User: The target is a monoheme cytochrome c: MSIQSLCKISVIAVSLAGLFMSQSANAGEGENVYKKYCQACHQPNGKGMQGVFPPLAGNTNIKDNPDYIAKTIINGKSGALTVNGTNYNGAMPPMGYLKDADIATLANYINTDLAGGSETITAEAVASLR
The starting binder is a nanobody: QVQLQESGGGLVQAGGSLRLSCAASGRTGGIFSMGWFRQAPGKEREFVATVTWSNGRTVYADFVKGRFTLSRDNAKNMVYLQMNSLKPEDTAVYYCGALALVIVGGDPEWGFYWGQGTQVTVSS

The predicted pose of the binder on its target:
């Protein structure tokens, strides 16, 4: 077996490793903002805490309604709420102090990555919801 | 960080009373809410009662309505759960929980903090 055959195998392996690293980098921005402001209550995968914090994952009240998600981030929410047949009765602090770009990033991450939707909102649209 | 210390659990007869206390300590930019949760063996943790710190609004789970009273002392960062007319099904570990704003690396972040739990056992 020639030394040239071993070199070809090494080149292929390097290319595959590069592809995997690209995937990790693209997942970070929305998840990082979510970790900072939302994850303590709604948990890493958005499943919330039974009877305490409602899930964002698979939440049919918020799916494909990024305007509603953004308004909720800005204004907070309290009182009785039913999510996917489960009752919640807590309080979410208002986070209107966040930048419009961060609120848009959160609303889009929550809708697309957690709730299973596809609609997005811009920072400009967030500004108009204030 | 925020630490929560519960006290007041114990063994009581059905129909009896207990008073749970929880003290919050540590660095905080402000408590938003504090409350009580419970977990019976083999069951998921469930909400009992909470108070919003700024306005004193209390909320109770349906199963405790009329029997438990949540109160607070803002100056001491404490909440109290007065539990009356206790039933065997109230047997659980009771956890204090707090939602607080804390400074992490210069930035404000929301954290939810748990106490270690206190055992409440109600015998028939």
């Amino acid at each position: 077996m020639s030394i040239q055959s071993l070199c070809k195998i090494s080149v292929i392996a390097v290319s595959l490793a590069g592809l995997f690293m690209s995937q990790s980098a693209n997942a970070g921005e929305g998840e990082n903002v979510y970790k900072k402001y939302c994850q303590a209550c709604h948990q890493p995968n958005g499943k919330g805490m039974q009877g305490v914090f409602p899930p964002l994952a698979g939440n049919t009240n918020i799916k494909d309604n990024p305007d509603y998600i953004a308004k909720t981030i800005i204004n907070g929410k309290s009182g009785a709420l039913t999510v996917n047949g489960t009752n919640y009765n807590g309080a979410m602090p208002p986070m209107g102090y966040l930048k419009d770009a961060d609120i848009a990033t959160l609303a889009n991450y929550i809708n697309t990555d957690l709730a299973g939707g596809s609609e997005t909102i811009t920072a400009e649209a967030v500004a108009s919801l204030r | 960080q925020v630490q929560l210390q519960e006290s007041g659990g114990g063994l009581v007869q059905a129909g009896g009373s207990l008073r749970l206390s929880c003290a919050a300590s540590g660095r905080t930019g402000g408590i938003f809410s504090m409350g009580w949760f419970r977990q019976a063996p083999g069951k998921e943790r469930e909400f009992v009662a909470t108070v919003t710190w700024s306005n004193g609004r209390t909320v109770y789970a349906d199963f405790v309505k009329g029997r438990f009273t949540l109160s607070r002392d803002n100056a001491k960062n404490m909440v109290y759960l007065q539990m009356n007319s206790l039933k065997p099904e109230d047997t659980a570990v009771y956890y204090c929980g707090a939602l607080a704003l804390v400074i992490v690396g210069g930035d404000p972040e929301w954290g939810f903090y748990w106490g270690q739990g206190t055992q409440v056992t109600v015998s028939s």
Where do they meet?

Expert: The site combines helical target residues, including K36, Y37, A40 and C41, with loops around M49 to F53 and N89 to Y97. The nanobody covers it with its three CDR loops and part of its framework. Numbering is sequential along each chain, with no antibody scheme. All structures and binding outcomes here are computed predictions, not measurements. Each variant is compared with the reference, the best design so far.

User: Would F32L, in the binder's CDR1, be expected to raise or lower binding?

Expert: Most likely lower it, by a lot. The F32 ring lies against target A91, M92 and P93. Leucine reaches only P93, and binder L99 loses its own contact with that proline, though binder F112 picks up target M49. A flat ring probably covers this stretch better than a branched chain.

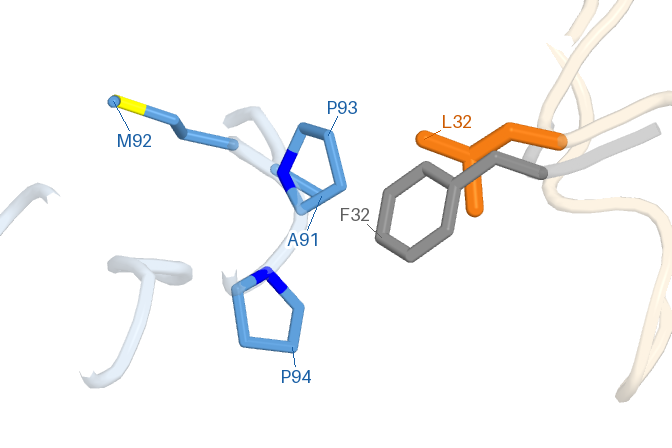
F32L beside target A91, M92, P93 and P94, with the old side chain gray, the new one orange and the target blue. Only one of the repeated predictions is pictured each time, with dashes for its possible hydrogen bonds; only those that persist from model to model count as bonds in the text.

User: Should I expect F32T to leave binding intact, or change it?

Expert: Expect a change for the worse. Small, polar threonine makes no stable contact, and binder L99 again leaves target P93. Binder W110 gains a backbone hydrogen bond with target K36 and packing on Y37, apparently too little to replace the ring.

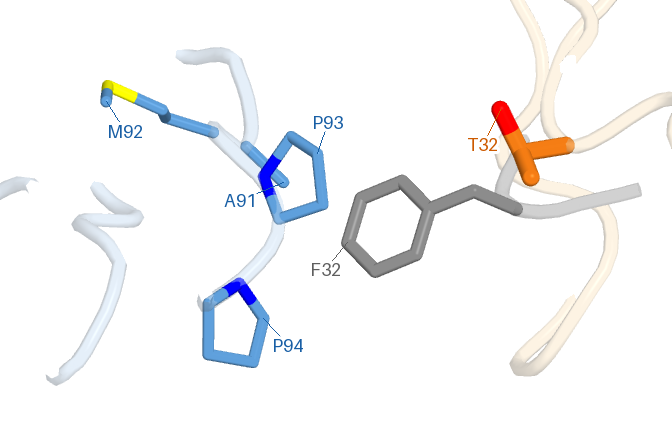
F32T with target A91, M92, P93 and P94.

User: True or false: R57L, in CDR2, changes predicted binding very little.

Expert: False; predicted binding deteriorates. Arginine only brushes target G79, N89 and G90, but leucine loses even that, and the salt bridge from binder D107 to target K36 disappears. A long, polar side chain may suit this glycine-rich edge better.

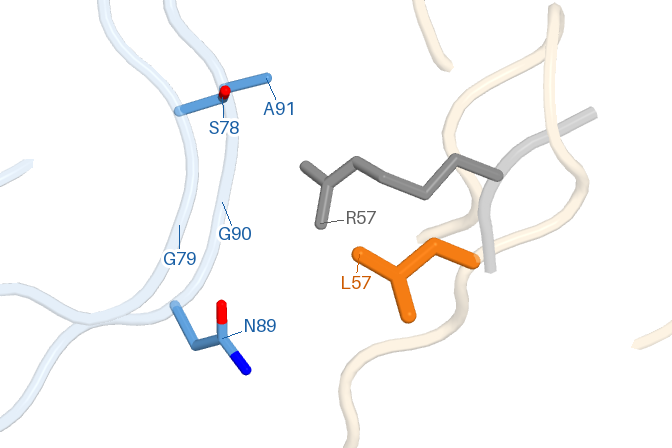
R57L with target S78, G79, N89, G90 and A91.

User: Is L99W, in CDR3, likely to hurt the interaction?

Expert: Yes, it likely hurts it badly. Leucine sits against target C41 and P93, whereas the tryptophan variant cannot be placed reliably on the target. The space is plausibly too tight for a double ring.

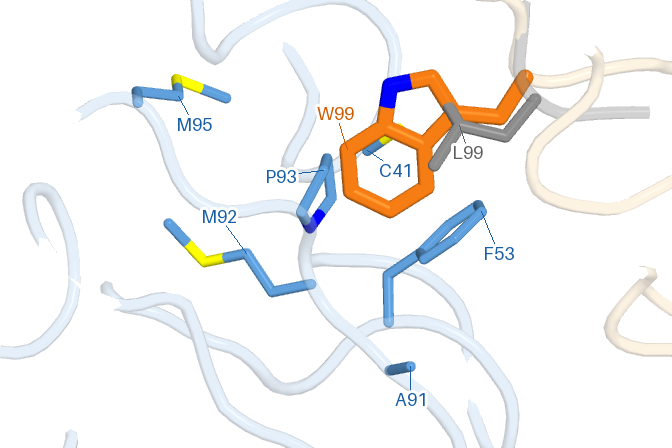
L99W with target C41, F53, A91, M92, P93 and M95.

User: True or false: F32N strengthens predicted binding.

Expert: False; predicted binding gets weaker. Asparagine only grazes target P93, giving up A91 and M92. Binder W110 makes the same gains as with F32T, but a short amide seems a poor cover for this nonpolar patch.

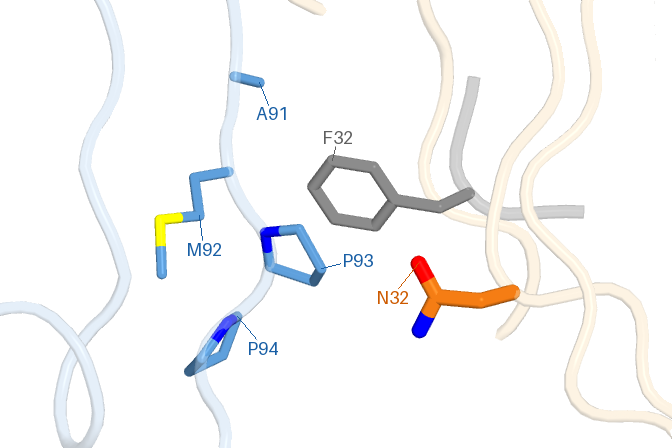
F32N with target A91, M92, P93 and P94.

User: Would F32R be expected to raise or lower binding?

Expert: Lower it sharply, most likely. No dependable binding arrangement emerges, so there are no new contacts to read. Arginine has the length, but its charge probably fits badly where the ring meets target A91, M92 and P93.

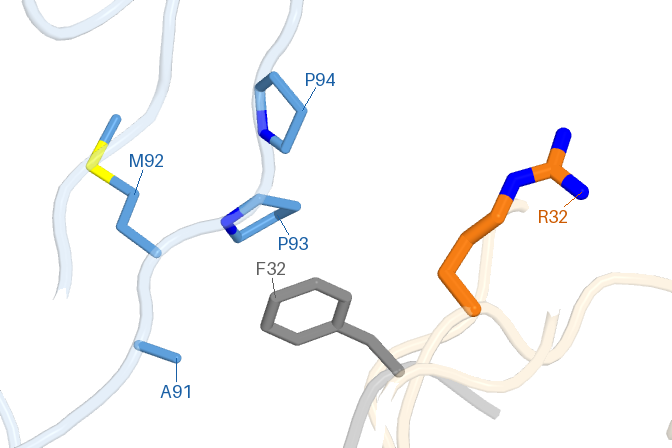
F32R with target A91, M92, P93 and P94.

User: Should I expect L101I, in CDR3, to preserve binding or change it?

Expert: Expect it to stay intact. Both isomers touch target Y97 only lightly, so the branching probably matters little. Binder W110 gains its backbone hydrogen bond with target K36 without evident benefit, and the reference stays.

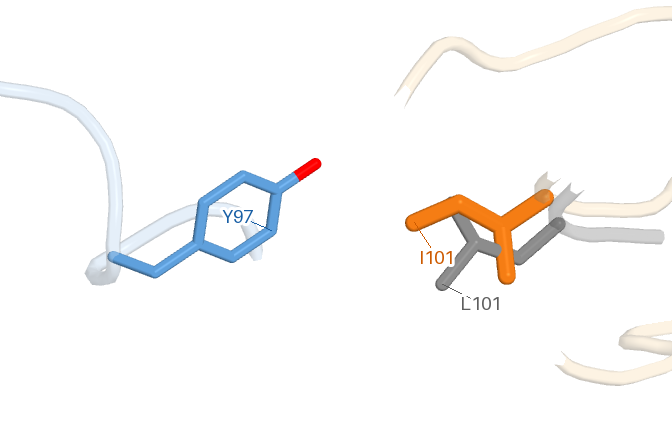
L101I with target Y97.

User: True or false: T52P, in CDR2, has very little effect on predicted binding.

Expert: False; the prediction worsens. Threonine's faint contact with target A91 vanishes, which hardly explains the drop. Proline restricts the backbone and lacks an amide hydrogen, so it may disturb the loop's shape.

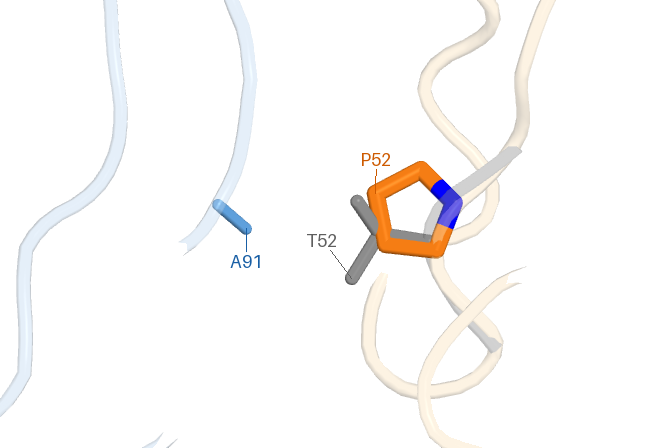
T52P with target A91, the old binder overlaid on the new pose.

User: Is F32V likely to harm the interaction?

Expert: Yes, it likely does. Valine holds none of the ring's contacts. Binder V59, L99 and W110 also lose target N89, P93 and M95 respectively, while binder F112 gains M49. Being hydrophobic seems insufficient here. The contacts do not explain why leucine, which keeps P93, fares worse than valine, threonine or asparagine.

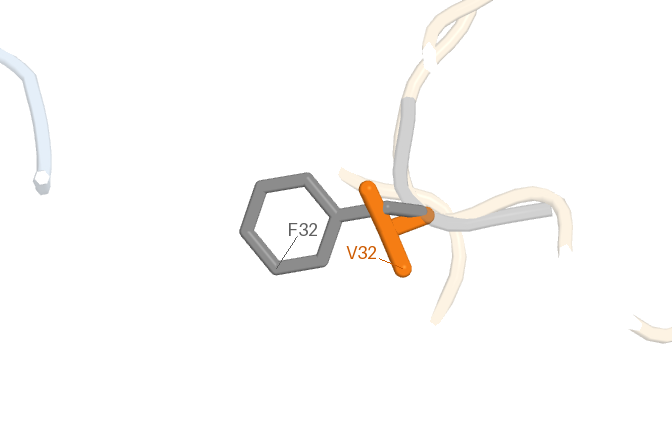
F32V, the old binder overlaid on the new pose, with no target residue near enough to draw.

User: True or false: F112S, in CDR3, is predicted to strengthen binding.

Expert: False; predicted binding is essentially unchanged. Packing on target F53 gives way to a light touch on A40, and binder L99 and W110 lose target P93 and M95. In return, binder P108 makes a backbone hydrogen bond to target Y37, and W110 engages K36 and Y37. These shifts may cancel out. The starting design remains the reference.

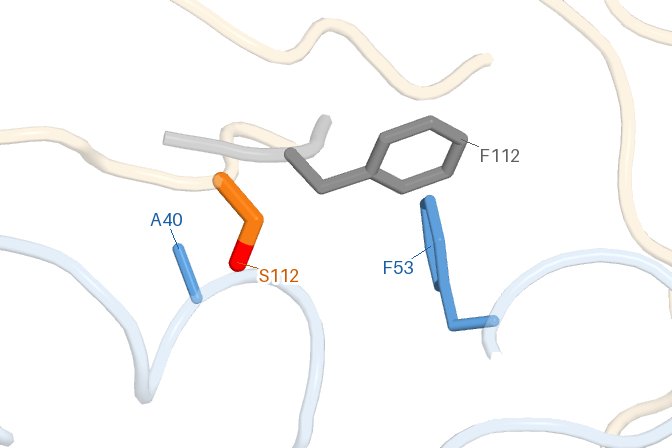
F112S with target A40 and F53.

User: Would G111T, in CDR3, be expected to raise or lower binding?

Expert: Raise it, most likely, and this variant becomes the reference. Like glycine, threonine only skims target A40. Next door, binder W110 gains the backbone hydrogen bond with target K36 and packing on Y37, while binder F37 loses target V52. Those gains also appear in variants that do not improve, so they cannot be the whole reason. Replacing a flexible glycine may steady the loop.

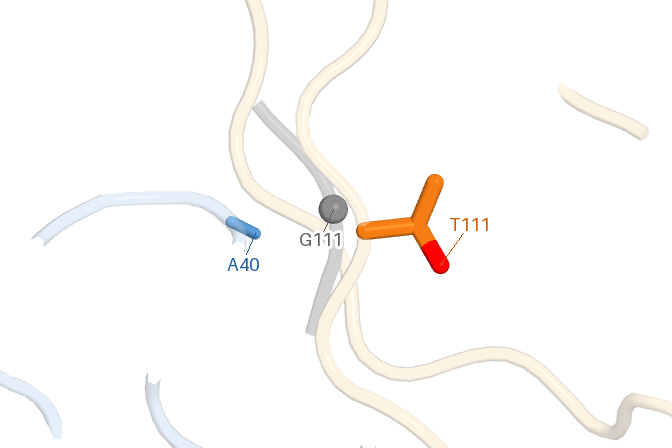
G111T with target A40.

User: Should I expect F112K to leave binding as it is, or change it?

Expert: Expect it to get worse. In the new reference, F112 rests on target A40 and F53; lysine keeps only A40. Binder W114 loses target M49, and binder L101 settles against target Y97. Serine gives up F53 without a net cost on the starting design, so a charge in these nonpolar surroundings is the likelier problem.

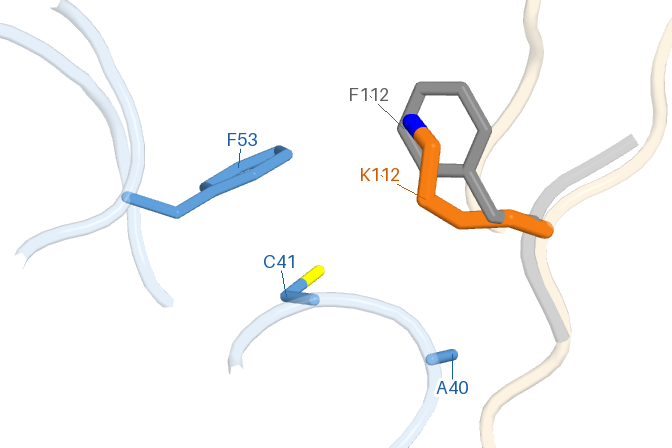
F112K with target A40, C41 and F53.

User: True or false: W110Q, in CDR3, hardly changes predicted binding.

Expert: False; predicted binding falls steeply. Glutamine keeps the hydrogen bonds with target K36 and Y97 and the packing on Y37, but loses P93 and M95. Other contacts rearrange: binder L99 leaves target C41, and binder F47 leaves V52, while binder F32 gains P94. Tryptophan's broad nonpolar face appears to supply what hydrogen bonds alone cannot.

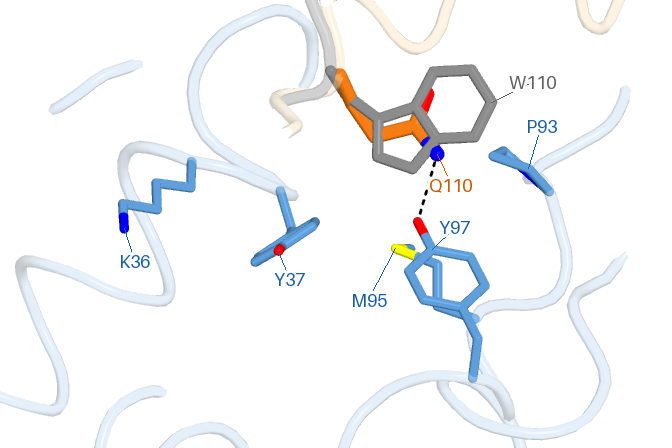
W110Q with target K36, Y37, P93, M95 and Y97.

User: Is L99F likely to hurt the interaction?

Expert: Yes, probably severely. As with tryptophan, no trustworthy complex emerges to replace leucine's fit against target C41 and P93. Both results suggest too little room for an aromatic ring.

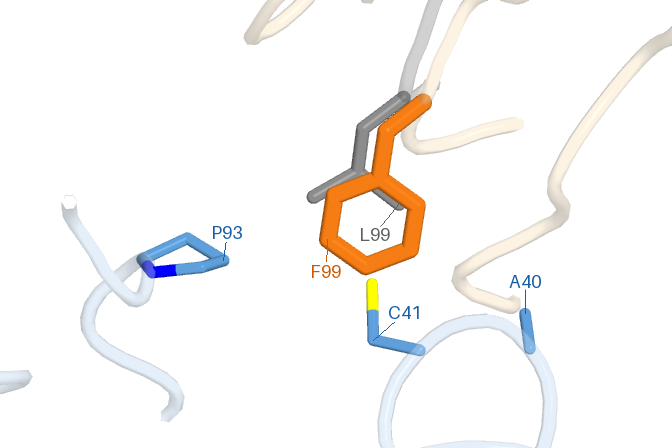
L99F with target A40, C41 and P93.

User: True or false: F112Y strengthens predicted binding.

Expert: False; the prediction is about the same. Tyrosine keeps target F53 and trades A40 for C41. Binder L101 gains packing on target Y97, and binder W114 loses target M49. The added hydroxyl seems tolerated but unrewarded, so the reference stands.

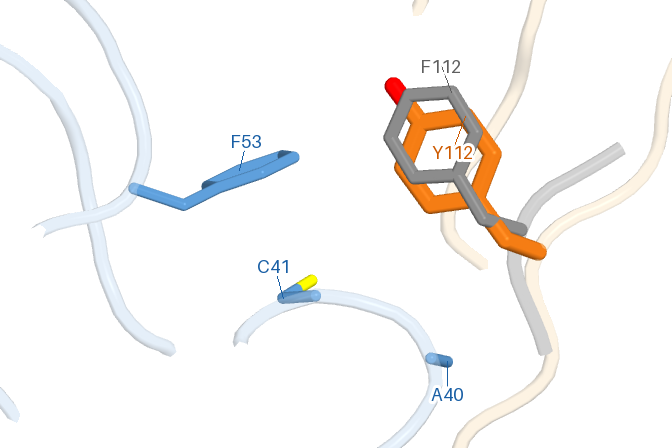
F112Y with target A40, C41 and F53.

User: Would F112M be expected to raise or lower binding?

Expert: Raise it, most likely, so it joins G111T in the reference. Methionine keeps target F53 and releases A40. Binder R57 gains a hydrogen bond to the backbone of target G90, while binder W114 loses target M49. A flexible, uncharged chain may fit more comfortably against F53, although the contacts alone do not settle this.

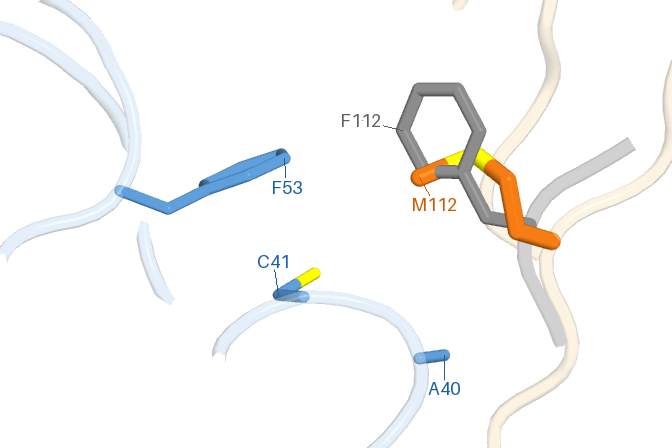
F112M with target A40, C41 and F53.

User: Should I expect G105R, in CDR3, to leave binding intact, or change it?

Expert: Expect it to remain intact. Neither glycine nor arginine has a lasting target contact, so the added bulk and charge presumably face solvent. The mutation is not kept.

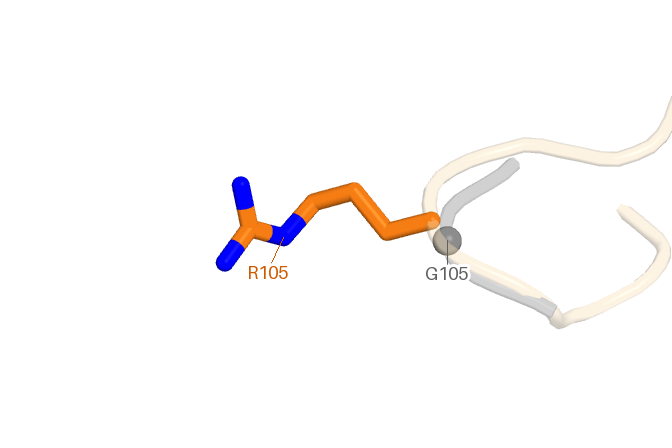
G105R, with no target residue near enough to draw.

User: True or false: T58I, in CDR2, changes predicted binding very little.

Expert: True, and the reference stays. Neither residue engages the target consistently. Neighboring binder R57 loses its hydrogen bond to target G90, suggesting that this bond contributes little by itself.

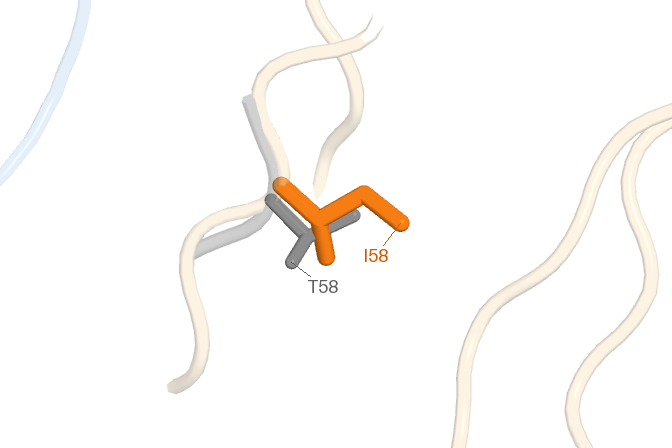
T58I, with no target residue close enough to show.

User: Which design comes out best?

Expert: G111T/F112M, which is predicted to bind far better than the start, with a confidently modeled interface. Its sequence is: QVQLQESGGGLVQAGGSLRLSCAASGRTGGIFSMGWFRQAPGKEREFVATVTWSNGRTVYADFVKGRFTLSRDNAKNMVYLQMNSLKPEDTAVYYCGALALVIVGGDPEWTMYWGQGTQVTVSS

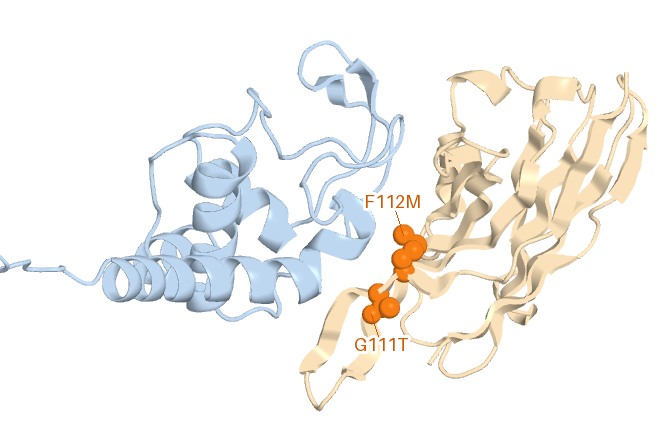
The final complex, target pale blue and binder pale orange, with the side chains that differ from the start as orange spheres.

User: What does this target want from a binder?

Expert: The predictions favor close nonpolar packing around target P93, supplied by three binder residues: the F32 ring along A91 to P93, a compact L99 against C41 and P93, and a broad W110 across Y37, P93 and M95 that also hydrogen-bonds with K36 and Y97. Nearby, they favor threonine over glycine at binder position 111 and methionine at 112, against target F53.

At the rim, they favor keeping binder R57 by target N89 and G90. The model also has binder D107 paired with target K36, and framework F37 and F47 against the target loop from M49 to V52, though no variant tests those residues directly. Binder positions 58, 101 and 105 tolerate the mutations tried.

The predictions argue against smaller or charged replacements for binder F32, aromatic rings at 99, glutamine at 110, lysine at 112, leucine at 57 and proline at 52.